The target was the sporulation transcriptional regulator SpoIIID from Bacillota.

Target sequence: MQNYIRKRAVRIAQHIIQTTDTVRQTAEVFGISKSTVHKDVSERLPRINKQLAEEVKQVLDKNKAERHLRGGEATRQKYAHYTSSQLQTNSNSFK

Starting nanobody, numbered sequentially along the chain: EVQLVESGGGVVQPGGSLRLSCAASGSIASVIIMAWYRQAPGKQRELVALIHSDGDTFSADSVKGRFTISRVNAKDTVYLQMNSLRPEDTALYYCYMIDAVRRRSPRYWGQGTLVTVSS

The two are predicted to dock like this:
Amino acid sequence: MQNYIRKRAVRIAQHIIQTTDTVRQTAEVFGISKSTVHKDVSERLPRINKQLAEEVKQVLDKNKAERHLRGGEATRQKYAHYTSSQLQTNSNSFK
Amino acid sequence: EVQLVESGGGVVQPGGSLRLSCAASGSIASVIIMAWYRQAPGKQRELVALIHSDGDTFSADSVKGRFTISRVNAKDTVYLQMNSLRPEDTALYYCYMIDAVRRRSPRYWGQGTLVTVSS
Repeated sequence: MQNYIRKRAVRIAQHIIQTTDTVRQTAEVFGISKSTVHKDVSERLPRINKQLAEEVKQVLDKNKAERHLRGGEATRQKYAHYTSSQLQTNSNSFK
Repeated sequence: EVQLVESGGGVVQPGGSLRLSCAASGSIASVIIMAWYRQAPGKQRELVALIHSDGDTFSADSVKGRFTISRVNAKDTVYLQMNSLRPEDTALYYCYMIDAVRRRSPRYWGQGTLVTVSS
């Protein structure tokens, strides 16, 4: 494994743990593909630092769980926000 | 909260040098990542160079040995020294920062500074 790939895998892991970024967000930060991020943390990182790989996996598993919840919630929040803004505009005549 | 203002772009001949600056409106002491990205016409934005809070750096293969990112916390500024410029380095260059403020670690982008390398 080339040294720059080892260093990149560790930096990606540290970034994900510190920021809770998704694979997509992390790929954008580091200027690499999502598949490269995934390979670095799922395949390469366990060979470098198994504990760090497990910490990253926990963050990504939590993000995946929250994405499913947030996917439905984000849609409702957009609609609720639009409706709430219309209601607040009309309600300002009472307050 | 932090505004980023790039400067130092311009027109330069191949083989020339430019130094880009990115001034932050507030302290960068808590910034964990500072980076330069670039976007050439018709291409996707790509990472050029990145510097971590401990001073460690990463550069894209296309600029290794030619571009150096640095930071000066006392000036709240990040720099990109660009040497041995080539026509393919022509792009709009963006400053980017990730702050370590709790919760979501906010992200800041500059408006960009244009670098044109032409003979």

All structures and binding effects described here were computed, and none was measured.

## Variant 1: Ser105→Gln

With Ser105→Gln in the binder's CDR3, predicted affinity for the target worsened. Ser105 had packed against the target's Thr19, whereas the glutamine variant could not be placed reliably on the target. The longer side chain may have needed more room than the site offered, although without a dependable structure this remained a guess. The starting design stayed the parent.

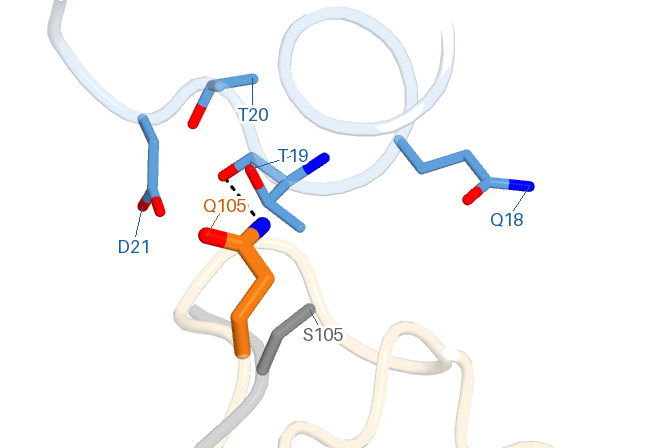
Ser105→Gln near target Gln18, Thr19, Thr20 and Asp21, with the old side chain gray, the new one orange and target residues blue. Throughout, dashed lines are the polar contacts of just the one model drawn; the discussion ignores those that don't recur across predictions.

## Variant 2: Ile32→Thr

When it came to Ile32→Thr in CDR1, modelled binding got worse. The binder's Ile32 had rested against the target's Gln18, and with threonine no trustworthy arrangement of the complex emerged. Threonine is branched like isoleucine but smaller, so it plausibly offered too little surface to this part of the target. The mutation was dropped.

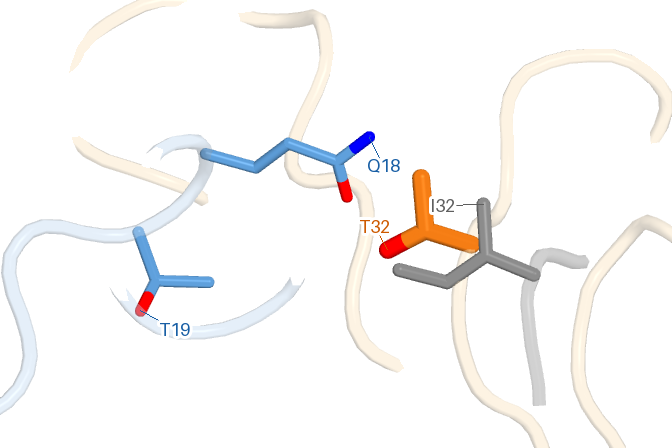
Ile32→Thr beside target Gln18 and Thr19.

## Variant 3: Ile32→His

Engineered into the parent, Ile32→His tightened predicted binding. Where isoleucine had only packed against the target's Gln18, histidine hydrogen-bonded to His15 and Gln18 and also lay against His15. The binder shifted, bringing its Leu50 onto the target's Phe30. An imidazole ring offers both a flat face and hydrogen-bonding nitrogens, which probably suited this polar patch better than isoleucine or the shorter threonine. This variant became the parent.

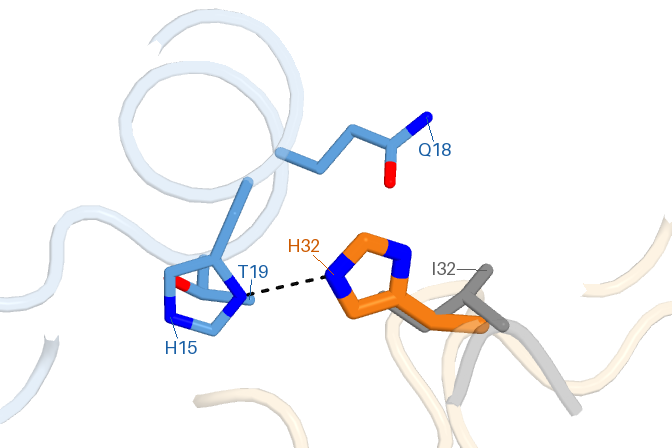
Ile32→His with target His15, Gln18 and Thr19, the old binder laid onto the new pose.

## Variant 4: Phe58→Met

Introduced into CDR2, Phe58→Met produced a large gain in predicted binding. Phenylalanine had lain against the target's Lys7, Arg8 and Arg11, while methionine, in an altered pose, packed against Phe30. The binder's His32 also traded its hydrogen bond to Gln18 for a packing contact. A flexible, nonpolar chain may have fitted against Phe30 in a way the rigid ring could not. Met58 was carried forward alongside His32.

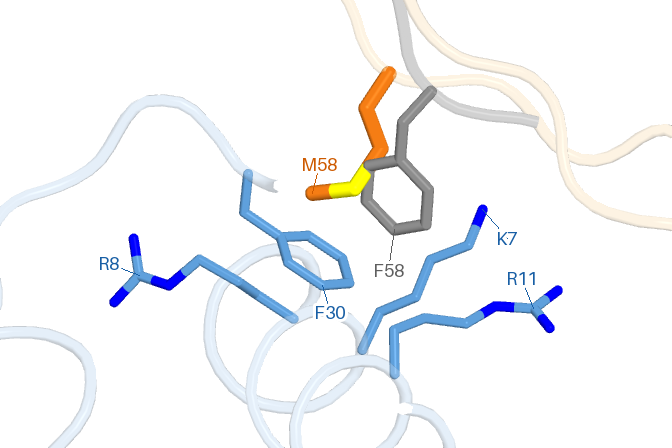
Phe58→Met among target Lys7, Arg8, Arg11 and Phe30.

## Variant 5: Leu50→Gln

With Leu50→Gln in CDR2, computed affinity worsened. Glutamine kept leucine's contact with the target's Phe30 and added a hydrogen bond to the backbone of Val29, and the binder's Met58 settled against Arg11 as the pose moved. The extra contacts did not pay. A likely reason was that burying an amide beside a hydrophobic ring cost more in lost hydration than the new bond returned. Leu50 was retained.

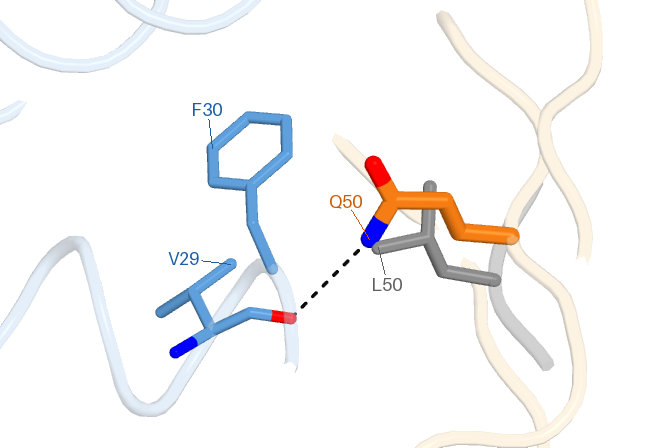
Leu50→Gln next to target Val29 and Phe30.

## Variant 6: Pro106→His

As for Pro106→His in CDR3, predicted binding stayed about where it was. Neither residue made lasting contact with the target. The pose changed, and the binder's Arg103 gained a backbone-to-backbone hydrogen bond with the target's Gln18 and packed against Thr20, but these additions brought no net benefit. The parent was unchanged.

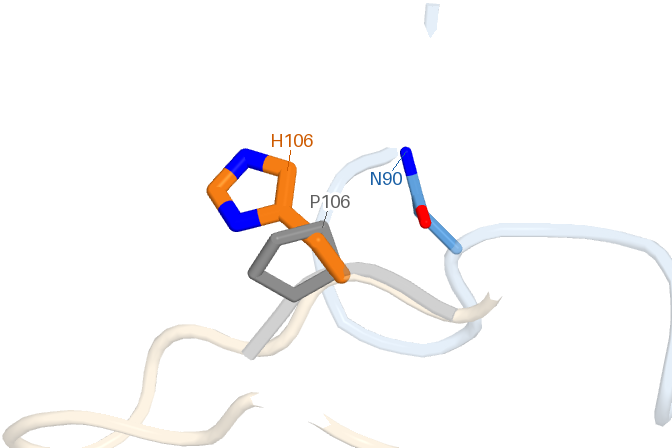
Pro106→His with target Asn90, the old binder laid onto the new pose.

## Variant 7: His52→Phe

Built into CDR2, His52→Phe tightened modelled binding. Both rings packed against the target's Arg11 and Phe30, so the partners stayed the same while the chemistry changed. Phenylalanine is more hydrophobic, and probably made a better neighbour for the Phe30 ring and the long arginine side chain. With a shift in pose, the backbone of the binder's Thr57 also hydrogen-bonded to the target's Lys7. Phe52 joined His32 and Met58 in the parent.

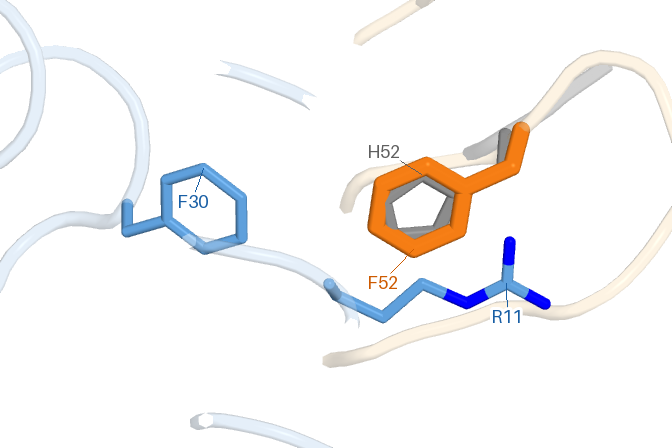
His52→Phe by target Arg11 and Phe30.

## Variant 8: Arg107→Ile

Placed in CDR3, Arg107→Ile produced a large loss in predicted binding. Arginine had formed a salt bridge with the target's Asp21, whereas isoleucine found no stable partner. The binder moved, and its Ser105 lost both its packing on Thr19 and the hydrogen bonds it had by then formed with Gln18, although His32 gained a bond to Gln18. The charge pair appeared to anchor this loop, so Arg107 stayed.

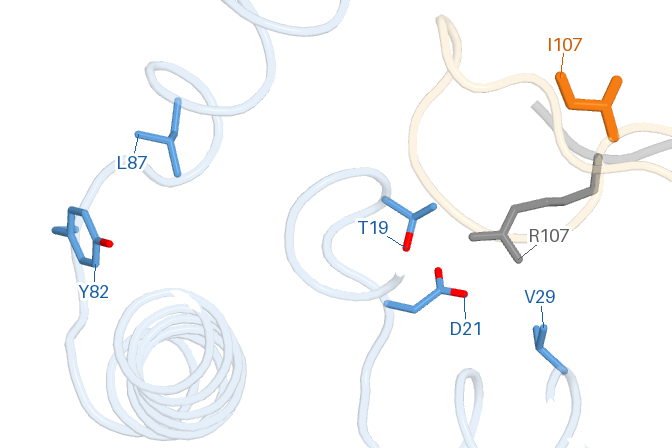
Arg107→Ile with target Thr19, Asp21, Val29, Tyr82 and Leu87.

## Variant 9: Met58→Arg

With Met58→Arg, predicted affinity worsened. In the current parent, methionine packed against the target's Arg8, Arg11 and Phe30. Arginine exchanged all of this for a hydrogen bond to the Phe30 backbone. In the shifted complex, the binder's Leu50 left Phe30, Asp56 stopped packing against Lys7, and Thr57 lost its bond to Lys7. A positive charge was probably unwelcome on this already basic surface. Met58 was kept.

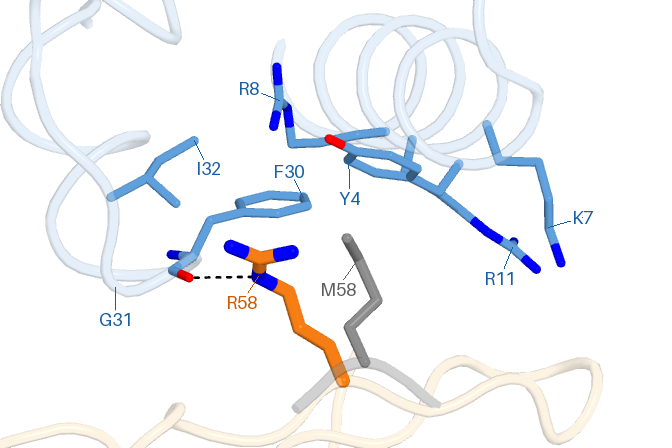
Met58→Arg amid target residues including Lys7, Arg8, Arg11 and Phe30.

## Variant 10: Asp99→Glu

When it came to Asp99→Glu in CDR3, computed binding was essentially unchanged. Aspartate had no persistent contact with the target, and the longer glutamate only grazed Gln18 as the pose adjusted. The charge was the same and the added reach apparently found nothing useful. The mutation was not adopted.

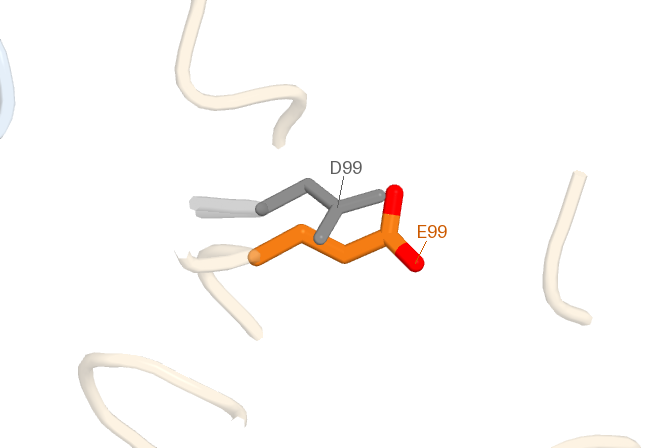
Asp99→Glu, with no target residue close enough to be drawn.

## Variant 11: Phe52→Pro

Engineered into the parent, Phe52→Pro greatly loosened predicted binding. Proline still touched the target's Arg11 but no longer reached Phe30. The binder repositioned, losing the hydrogen bonds from Thr57 to Lys7 and from Ser105 to Gln18, while its Ala100 came to rest on Gln18. Removal of the aromatic ring was a likely cause, and proline's constrained backbone may also have distorted CDR2. Phe52 remained.

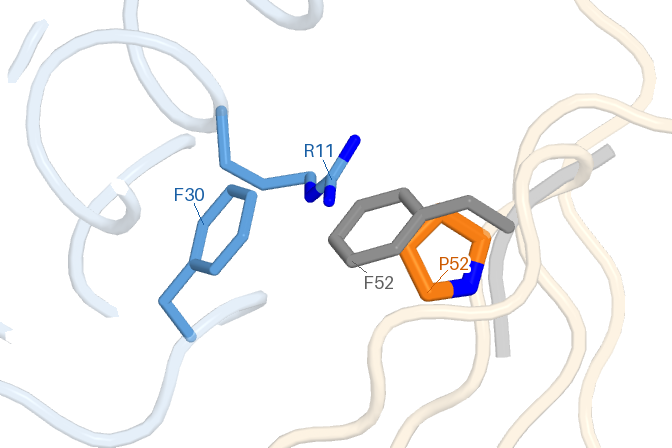
Phe52→Pro near target Arg11 and Phe30.

## Variant 12: Arg103→Thr

Introduced into CDR3, Arg103→Thr produced no net change in modelled binding. Neither the parent's arginine nor the threonine engaged the target consistently. Unlike Arg107, this arginine had no salt bridge to lose, which probably explained why its charge was dispensable. The parent stood.

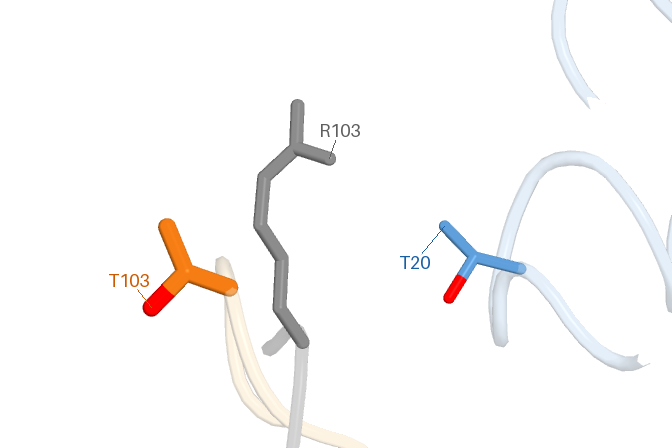
Arg103→Thr near target Thr20.

## Variant 13: Phe52→Lys

With Phe52→Lys, predicted affinity worsened sharply. Phenylalanine had packed against the target's Arg11 and Phe30, but the lysine variant yielded no credible bound structure, so its contacts could not be read. Lysine presumably removed the ring's packing while bringing a positive charge close to Arg11. Together with histidine and proline, it suggested that this position favored a hydrophobic aromatic side chain. The mutation was discarded.

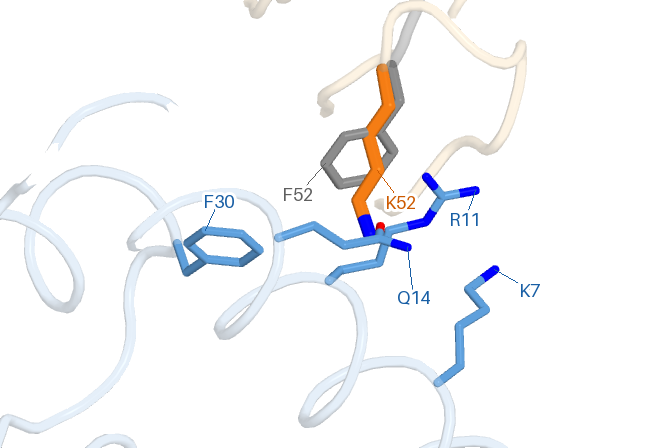
Phe52→Lys with target Lys7, Arg11, Gln14 and Phe30, the variant laid onto the parent's pose.

## Variant 14: Arg103→Met

Turning to Arg103→Met, expected binding stayed where it was. Methionine, like arginine, held no regular contact with the target. Charged, small polar and nonpolar side chains had now fared alike here, as would be expected of a position outside the working interface. Arg103 was left in place.

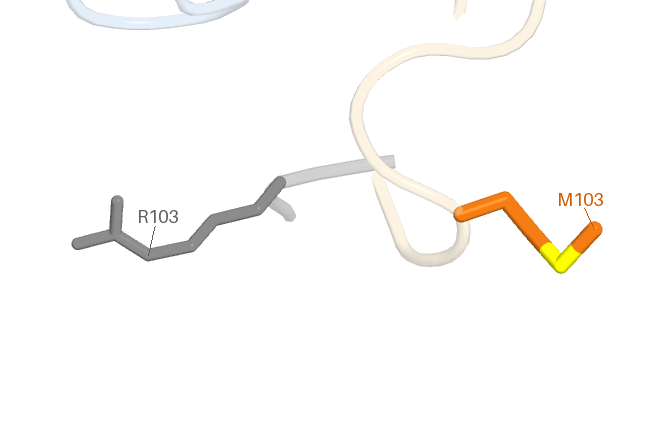
Arg103→Met, the old binder laid onto the new pose, with no target residue near enough to be drawn.

## Variant 15: Asp54→Pro

Built into CDR2, Asp54→Pro loosened predicted binding. The aspartate's salt bridge with the target's Arg11 gave way to simple packing against the same residue. The pose also changed, and the binder's Ser105 lost its hydrogen bonds to Gln18. Touching the arginine was apparently a poor substitute for pairing with its charge, though proline may also have strained the loop. Asp54 was retained.

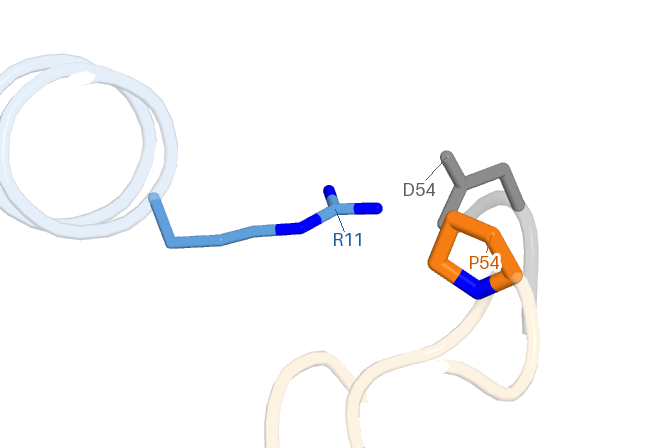
Asp54→Pro beside target Arg11.

## Variant 16: Arg102→Leu

Introduced into CDR3, Arg102→Leu produced no appreciable change in computed binding. Both side chains merely brushed the target's Gln18, despite some movement of the binder. So marginal a contact seemed indifferent to whether the residue was charged or hydrophobic. The parent was kept.

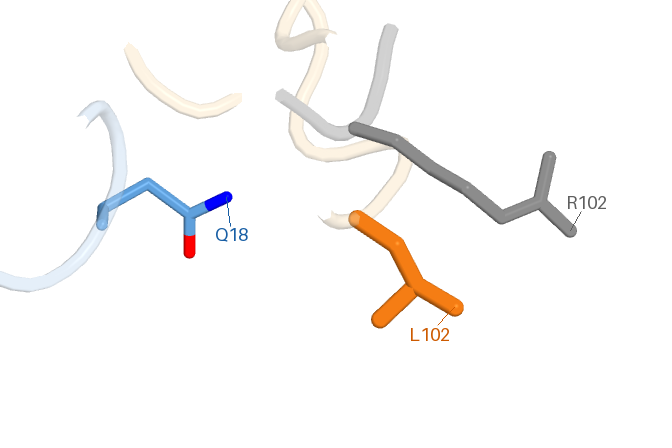
Arg102→Leu near target Gln18.

## Variant 17: Ile98→Met

With Ile98→Met in CDR3, modelled affinity worsened. Isoleucine had packed against the target's Val29, whereas methionine lay against His15 and Thr19 instead. As the binder moved, its His32 stopped packing on Gln18, Asp56 stopped packing on Lys7, and Ser105 lost its bond to the Gln18 backbone. The compact, branched isoleucine probably matched Val29 better than a longer chain that reached toward polar neighbours. Ile98 stayed.

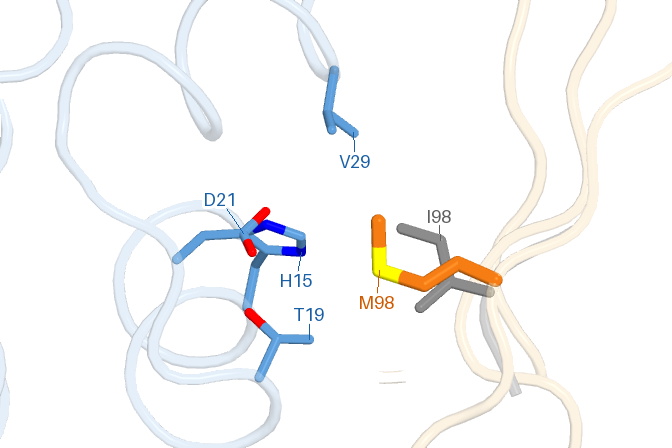
Ile98→Met among target His15, Thr19, Asp21 and Val29.

## Variant 18: Pro106→Val

As for Pro106→Val, predicted binding remained about the same. Valine, like proline, had no enduring contact with the target. The pose shifted, with the binder's Ser105 losing its hydrogen bonds to Gln18 and His32 gaining one. This exchange suggested that the Ser105 bonds were replaceable, and that their loss alone need not explain the setbacks in other variants. The mutation was not carried forward.

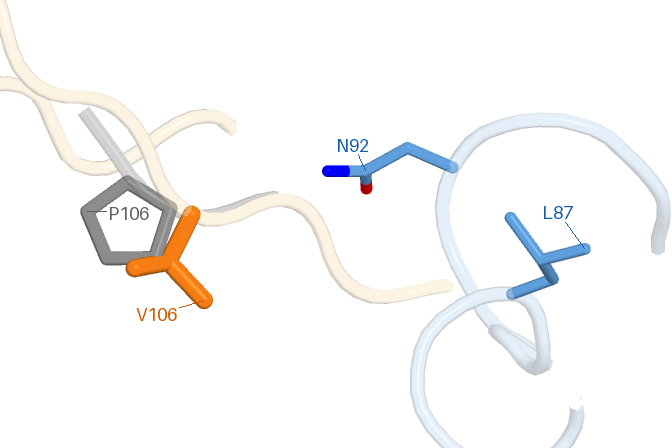
Pro106→Val with target Leu87 and Asn92.

## Variant 19: Arg107→Thr

Engineered into the parent, Arg107→Thr greatly loosened predicted binding. The salt bridge to the target's Asp21 disappeared, and threonine formed no lasting contact in its place. The binder's Ser105 lost its hydrogen bonds to Gln18, while His32 switched from packing on Gln18 to bonding with it. Pro106→Val had tolerated a similar exchange of bonds, so the missing salt bridge was the likeliest cause, as it had been with isoleucine. Arg107 was kept.

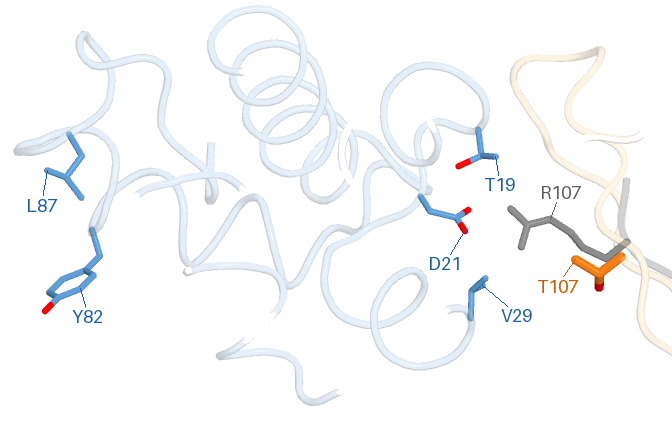
Arg107→Thr with target Thr19, Asp21, Val29, Tyr82 and Leu87.

## The best design and what the predictions favored

The best design combined Ile32→His, Phe58→Met and His52→Phe. It was predicted to bind far better than the starting nanobody, and its interface was modelled with confidence.

Final sequence: EVQLVESGGGVVQPGGSLRLSCAASGSIASVHIMAWYRQAPGKQRELVALIFSDGDTMSADSVKGRFTISRVNAKDTVYLQMNSLRPEDTALYYCYMIDAVRRRSPRYWGQGTLVTVSS

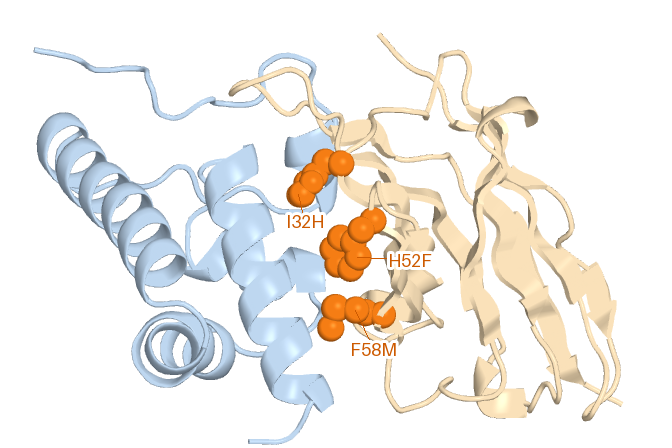
The whole final complex, with the target pale blue, the binder pale orange and the side chains that differ from the start as orange spheres.

The predictions favored nonpolar packing around the target's Phe30, supplied by the binder's Leu50, an aromatic Phe52 and a flexible Met58. Nearby, the compact Ile98 covered the target's Val29. Framework residues also took part, with Leu47 against Phe30 and Gly31 and Tyr37 hydrogen-bonded to the backbone of Glu28 and Val29, though neither was varied.

Around that patch, the predictions favored complementary charges and polar partners. The binder's Asp54 paired with the target's Arg11, the untested Asp56 with Lys7 and Arg11, and Arg107 with Asp21. At the target's His15, Gln18 and Thr19, the preferred binder residues were a histidine at 32, able both to pack and to hydrogen-bond, and a small serine at 105.

The changes to avoid in the binder, by these predictions, were above all removing the arginine at 107 or the aromatic ring at 52. Also disfavored were positive charges at 52 or 58 facing the basic helix, glutamine at 50, proline in place of the acid at 54, threonine at 32, and longer side chains at 98 or 105. Positions 99, 102, 103 and 106 had little contact with the target, and they tolerated the substitutions tried without any predicted gain.